Changes to a minibinder against a Bradyrhizobium VapC toxin

The target is a type II toxin-antitoxin system VapC family toxin from an unclassified Bradyrhizobium.

Target sequence: MSHYLDTSVVVALLLQDAHSSRTDTWLIREKPTILASDFCAVEFAAVVSRRVRMNRLTAETANLAFRRFDEWLSRNVQIVRCAPEHMAAAGQIVRDFTSKLSAPDAIHLAITRHSGATLATFDDRLAEAARWHAVPVMIPD

Starting minibinder: MSLEEQLDLMWSLIRKFKEENPGLSVEEVQRRFDERYGKLSEYQAIVYVSDGEFLFAVRPKPKQ

Structure prediction before any mutation:
Amino acid sequence: MSHYLDTSVVVALLLQDAHSSRTDTWLIREKPTILASDFCAVEFAAVVSRRVRMNRLTAETANLAFRRFDEWLSRNVQIVRCAPEHMAAAGQIVRDFTSKLSAPDAIHLAITRHSGATLATFDDRLAEAARWHAVPVMIPD
Amino acid sequence: MSLEEQLDLMWSLIRKFKEENPGLSVEEVQRRFDERYGKLSEYQAIVYVSDGEFLFAVRPKPKQ
């Protein structure tokens, strides 16, 4: 089945992260068809930038991480382009006061639902919201 | 070799390796890649399968 990766999973795959081994094990064992959005590029860049500010990465290794992300997105995952209809759907999701989602999380959810995929995330709050909106979701293990 | 040069090398090795290894399991492809190239760089490749195709992610090796 197709799984859409939110940014937390992409971080675990491309950076050293607490969830990296869980991500590796899941990919090797379950062999899912994976999807990622070009929207993830902004969030991934924000994560890397924060690690530089926290002295967990140098600027040089951060720039190389951006290169690895770009190569990965272009050649090593099936890309789903973030489109105006995803933005509109995300807007409707956040207008539901019970959703408790940030704008980026609502965008991931909208893209997942439109793609007919299962959302893969390490974020418990996003996973809960996906269930609330009847979007299939899993946490890689 | 600089980190930039190591990264360039890693991607060139990945491209070459994809052309040479049809019909193997993901576990065997990972093992062969690590055996042949695993000590050349501070990067590691994570081999996985998506939609029947071998794909690669590149990540720094764990510390230690």

All structures and binding outcomes here are computed predictions, not measurements.

1. Under L3V and I46V, the interface is predicted to become weaker than in the starting design, our current lead. Val3, in the first helix, rests against target Leu64, but binder Leu7 loses Leu64 and Arg67. On the first strand, Val46 keeps target Asp24 without reaching Leu13 as isoleucine does. Lost nonpolar contact at either site could be responsible.

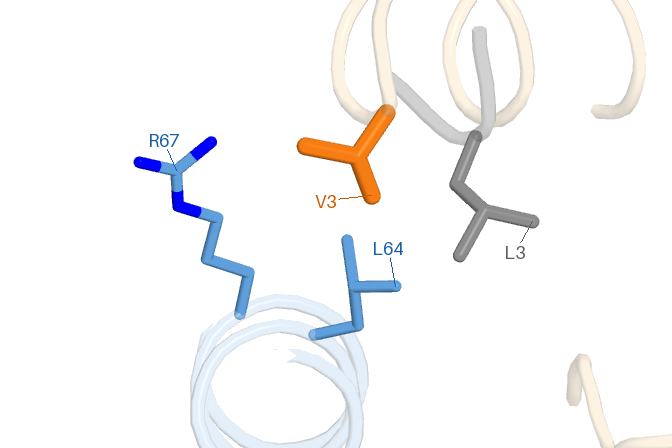
L3V near target Leu64 and Arg67, with the old binder laid onto the new pose; old side chains are gray, new ones orange and target residues blue. Only one of the repeated predictions is pictured each time, with dashes for its possible hydrogen bonds; some don't hold up in repeat predictions, and the text doesn't count them.

2. Think of A57E as a large downgrade to predicted binding. Ala57, on the second strand, sits against target Leu13, and with glutamate the complex cannot be modelled reliably. A longer, charged side chain probably fits poorly against this leucine.

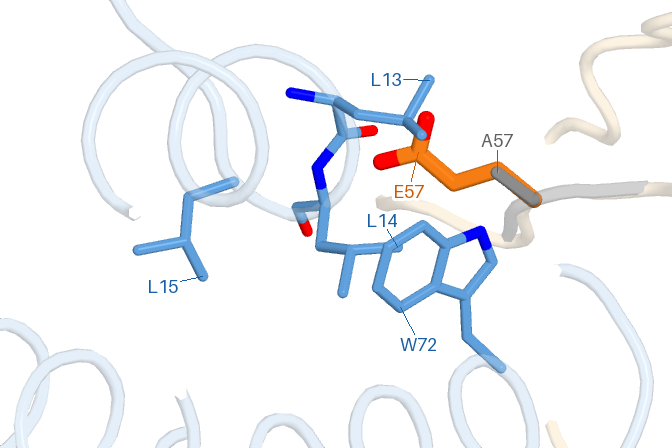
A57E laid onto the earlier pose, with target Leu13, Leu14, Leu15 and Trp72.

3. Y48V with V49I leaves the modelled hold on the target looser. On the first strand, Val48 retains target Leu27 and Ile34 and adds Leu13, but lacks tyrosine's hydrogen bonds to Trp72 and the Asn76 backbone. Ile49 keeps Lys31, adding Thr33 and a backbone hydrogen bond to Ile34, while binder Ile46 loses Asp24. I suspect the missing tyrosine bonds, though the changes are not separated.

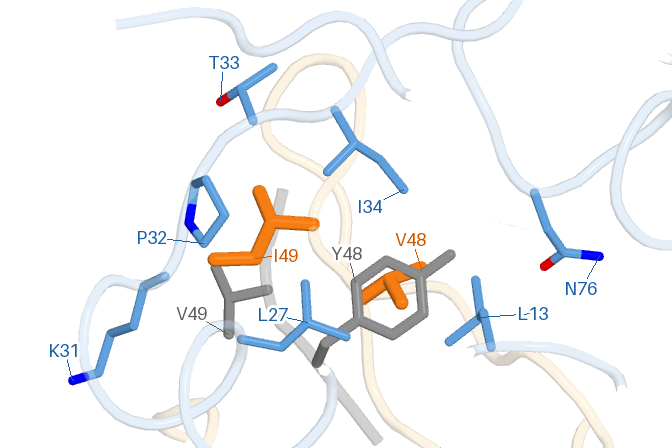
Y48V and V49I with target Leu13, Leu27, Lys31, Thr33, Ile34 and Asn76.

4. Should E4W and Y43W be made, recognition is expected to deteriorate. Trp4, in the first helix, lies against target Asn63, Leu64 and Arg67 but gives up glutamate's salt bridge to Arg67. Trp43, on the first strand, keeps Arg68 and adds Leu64. The extra aromatic surface may not repay the lost charge pair.

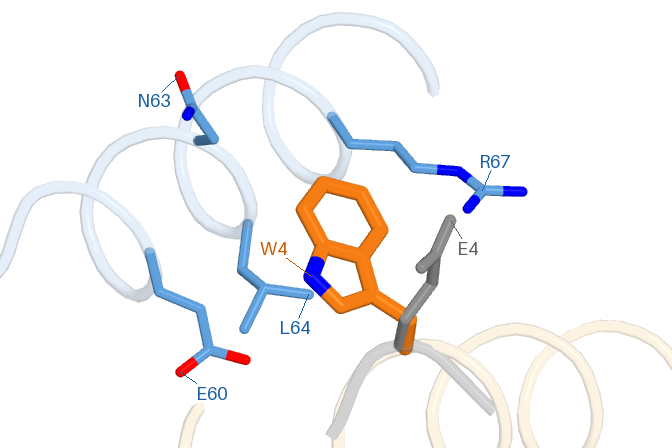
E4W with target Glu60, Asn63, Leu64 and Arg67.

5. Against the current lead, the P62K variant ranks about equally for predicted binding. Pro62, in the binder's tail, only grazes target Gln16. Lysine makes fuller contact there, apparently to little effect, and the proline stays.

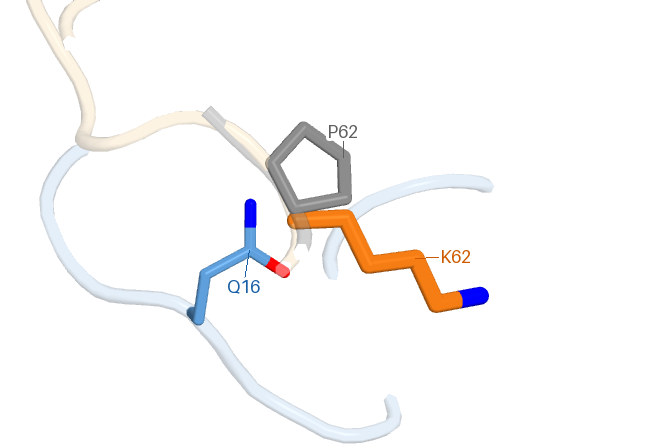
P62K beside target Gln16.

6. Under V49R, the interface is predicted to become much weaker. Arginine touches target Lys31 just as valine does, and binder Ser50 even gains a hydrogen bond to the Pro32 backbone. The contacts alone do not explain the drop, though a positive charge beside a lysine is a plausible cost.

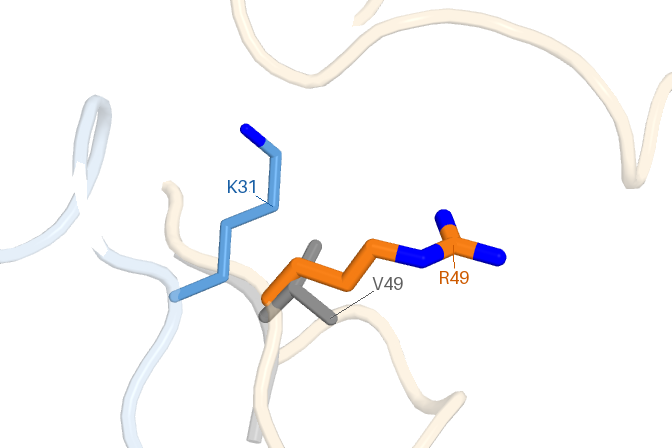
V49R beside target Lys31.

7. V58D amounts to a severe downgrade in predicted binding. Val58, on the second strand, lies against target Arg68 and hydrogen-bonds to it through its own backbone. Aspartate might seem a natural partner for arginine, yet no dependable complex emerges. Valine's nonpolar surface and preference for strands probably matter more.

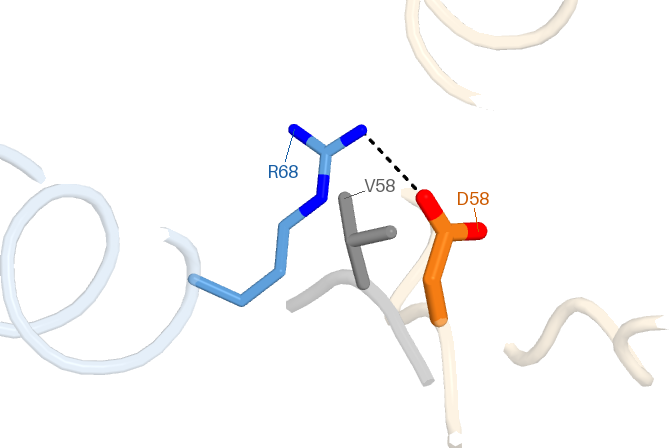
V58D beside target Arg68.

8. E27D with V49A leaves the predicted hold far looser. In the current lead, Glu27 in the second helix meets target Ile28, and Val49 meets Lys31. Both side chains get shorter and may no longer reach, but the variant's placement is too uncertain to tell.

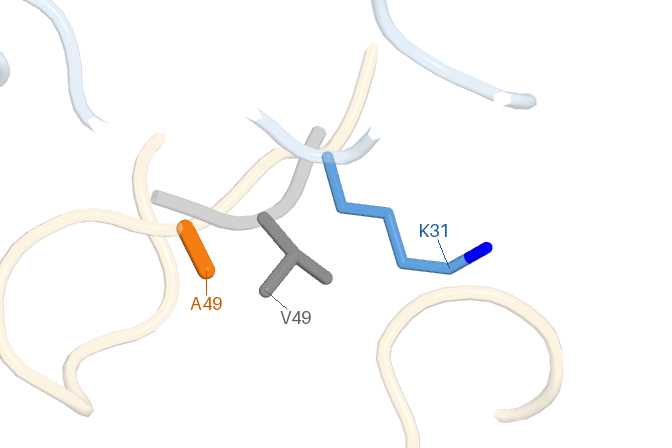
V49A beside target Lys31.

9. With E4K and Y48S, recognition is expected to deteriorate sharply, and the binder finds no convincing position. Lys4 replaces the acidic partner of target Arg67 with a like charge. Ser48 removes the ring that covers Leu27 and Ile34, and is probably too short to bond to Trp72 and Asn76. Either could be costly.

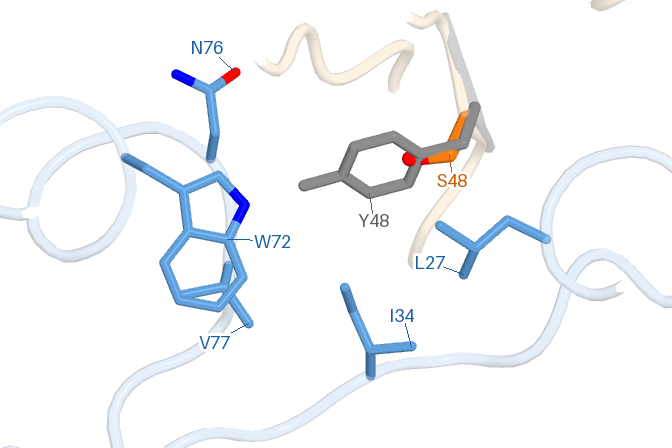
Y48S laid onto the earlier pose, with target Leu27, Ile34, Trp72, Asn76 and Val77.

10. Benchmarked against the current lead, the W11F and K63D variant ranks higher for predicted binding. In the first helix, Phe11 keeps tryptophan's contact with target Glu71 and adds Arg68. Binder Arg15 gains a salt bridge to Glu71, and binder Lys18 a hydrogen bond to Asn76. The smaller ring may let the helix settle better, but tail residue 63, despite making no lasting contact before or after, could also contribute. Both changes are carried forward.

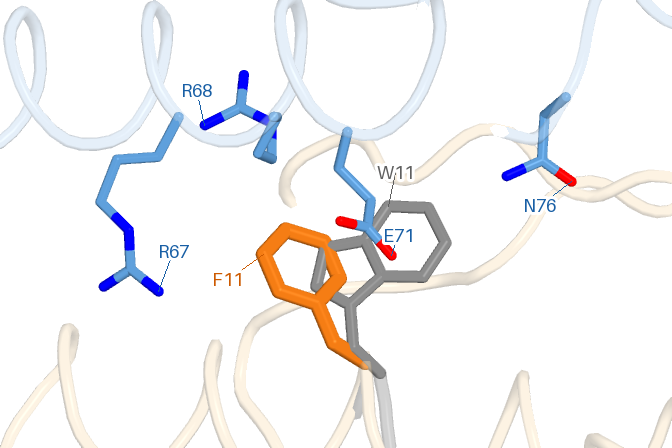
W11F with target Arg67, Arg68, Glu71 and Asn76.

11. Under K18I, the modelled interface becomes stronger. Lys18, late in the first helix, hydrogen-bonds to target Asn76 and the Arg75 backbone, whereas isoleucine has no persistent partner. The new contacts lie elsewhere: binder Glu27 forms a salt bridge with Lys31, Gln30 meets Ile28, and Ile46 engages Leu13. The benefit looks indirect, perhaps from better seating or from removing a positive charge near Arg75. This becomes the current lead.

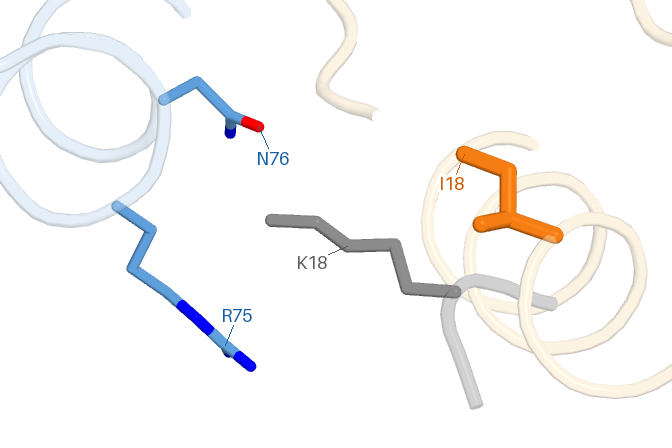
K18I near target Arg75 and Asn76.

12. Think of P60A as roughly neutral for predicted binding. At the end of the second strand, alanine keeps the backbone hydrogen bond to target Gln16 and loses proline's contact with Arg68. The ring seems dispensable, but the lead is unchanged.

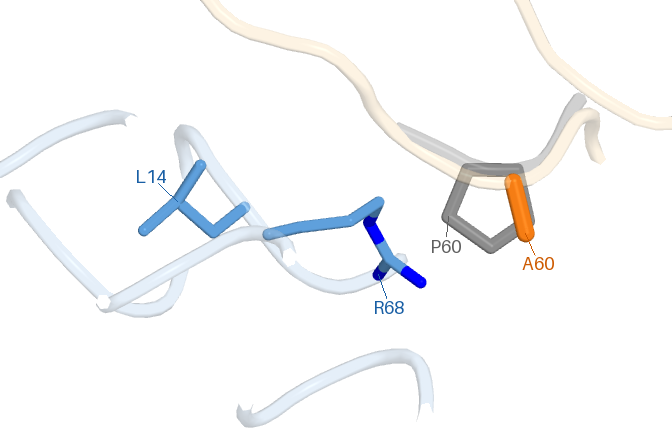
P60A with target Leu14 and Arg68.

13. V58Q leaves the computed hold much looser. Glutamine hydrogen-bonds to target Arg68, but valine's nonpolar contact and backbone bond are gone. The first helix also changes partners: Leu7 loses target Arg67, Phe11 loses Arg68, Asp8 moves its salt bridge from Arg67 to Arg68, and Leu3 gains Leu64. As with aspartate, a polar group here seems to disturb the fit around Arg68.

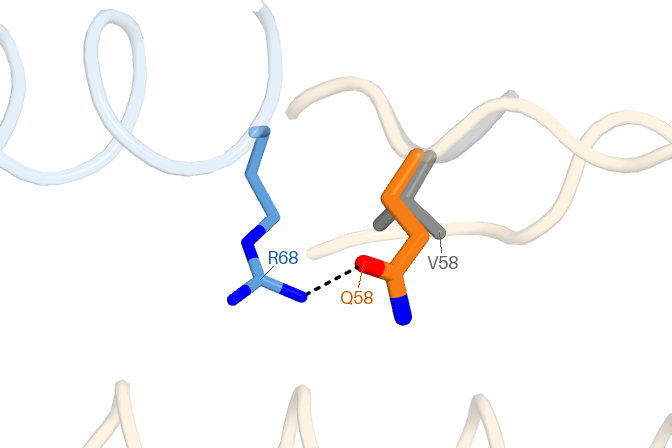
V58Q beside target Arg68.

14. Should Y48F and F56L be made, predicted recognition deteriorates greatly, with no trustworthy complex. Phe48 lacks the hydroxyl that lets tyrosine bond to target Trp72 and the Asn76 backbone. Leu56 replaces a second-strand phenylalanine that lies against Asn76 and bonds to it through the backbone. The hydroxyl is a likely factor, but losing the ring at 56 may hurt too.

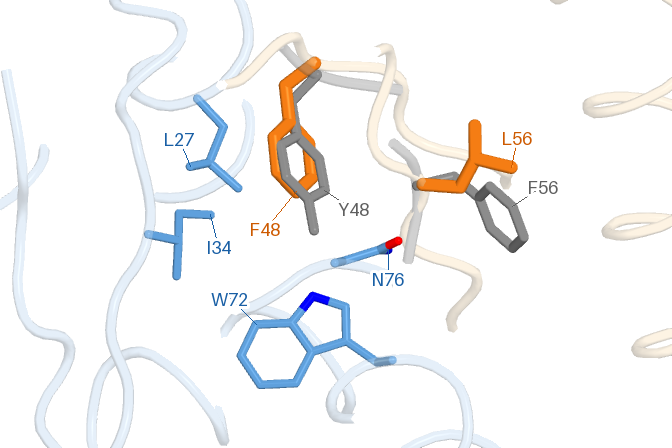
Y48F and F56L with target Leu27, Ile34, Trp72 and Asn76.

15. The E27Q variant ranks about level with the current lead for predicted binding. Glutamine keeps the contact with target Ile28 and drops the salt bridge to Lys31, suggesting that this charge pair adds little. Glu27 stays.

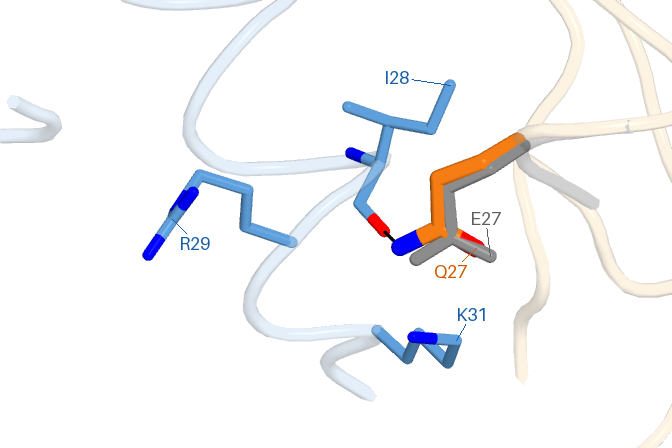
E27Q with target Ile28, Arg29 and Lys31.

16. Under E27F and L55Y, the modelled interface becomes neither noticeably stronger nor weaker. Phe27 also keeps target Ile28 without the Lys31 salt bridge. On the second strand, Tyr55 adds Arg75 to leucine's contact with Asn76. Both sites appear to accept a ring, unless opposing effects cancel, and neither change is kept.

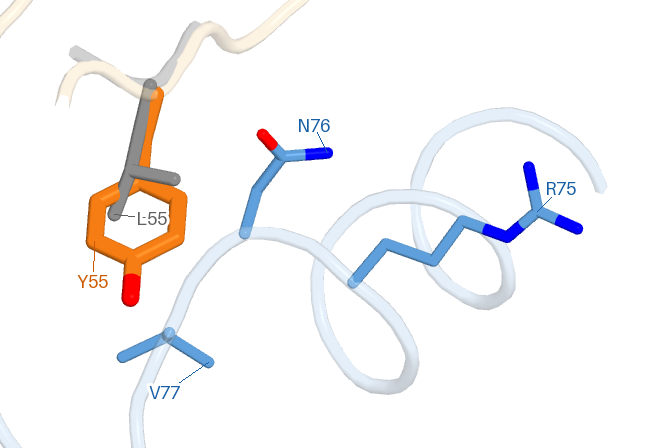
L55Y with target Arg75, Asn76 and Val77.

17. I46Y with R59Y is a major downgrade to predicted binding, leaving the binder's position unresolved. Arg59, on the second strand, hydrogen-bonds to the backbone of target Ala12 and Leu13, contacts Leu14, Leu15 and Ser20, and forms a salt bridge with Asp24. Tyrosine is unlikely to reproduce that network, and another ring at 46 may crowd Leu13 and Asp24.

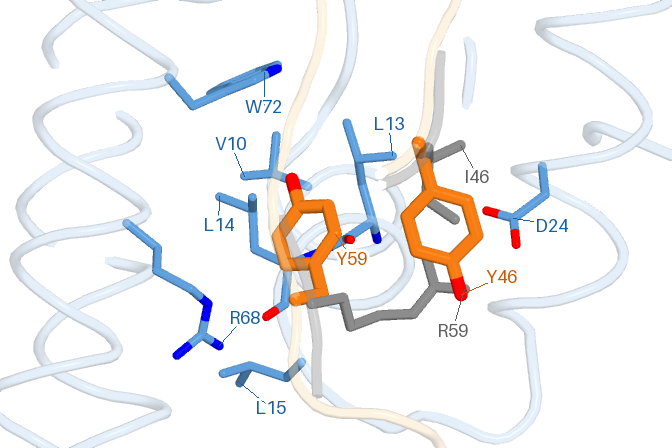
R59Y and I46Y laid onto the earlier pose, with target Leu13, Leu14, Leu15, Asp24 and Trp72.

18. Q44L leaves the predicted hold far looser, with no reliable placement of the binder. Gln44, on the first strand, only brushes target Gln16, so its contacts do not account for a loss this large.

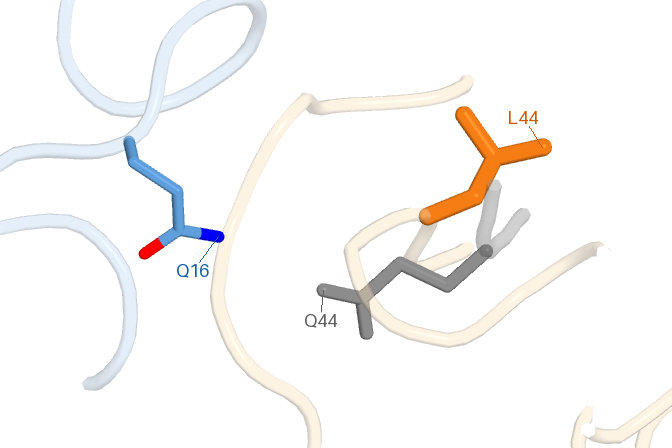
Q44L laid onto the earlier pose, beside target Gln16.

The best design is variant 11, carrying W11F, K18I and K63D, with a confidently modelled interface and far better predicted binding than the start.

Final sequence: MSLEEQLDLMFSLIRKFIEENPGLSVEEVQRRFDERYGKLSEYQAIVYVSDGEFLFAVRPKPDQ

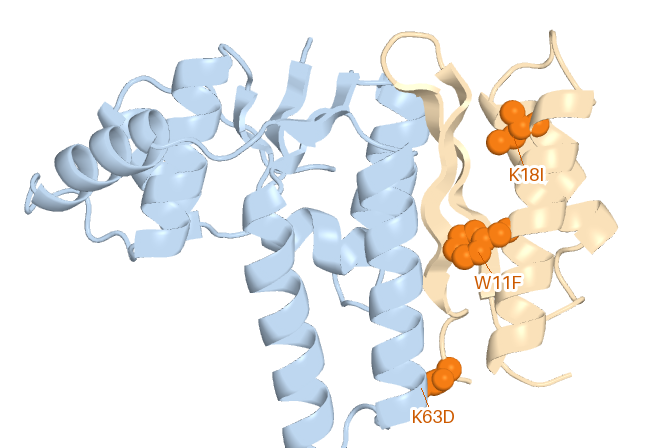
The final complex, with the target pale blue, the binder pale orange and side chains that differ from the start as orange spheres.

The predictions favor conserving the binder's two strands. Single changes argue most directly for a small residue at 57 against target Leu13, valine over polar residues at 58 against Arg68, valine over arginine at 49 beside Lys31, and, for unclear reasons, glutamine at 44. Paired changes suggest keeping Tyr48 with its ring on Leu27 and Ile34 and its hydroxyl available to Trp72 and Asn76, along with Ile46 against Leu13, Phe56 against Asn76, and Arg59 linking Asp24 to the target backbone.

In the first helix, the favored arrangement has acidic residues at 4 and 8 for target Arg67, Leu7 against Leu64, and Arg15 paired with Glu71. It also has isoleucine instead of lysine at 18, and Phe11 against Arg68 and Glu71, a change tested only alongside Asp63. Positions 27, 55, 60 and 62 look more permissive, though Asp27 with Ala49 fares badly. The models discourage adding charge at 49, 57 or 58, or trading established polar bonds for bulk alone.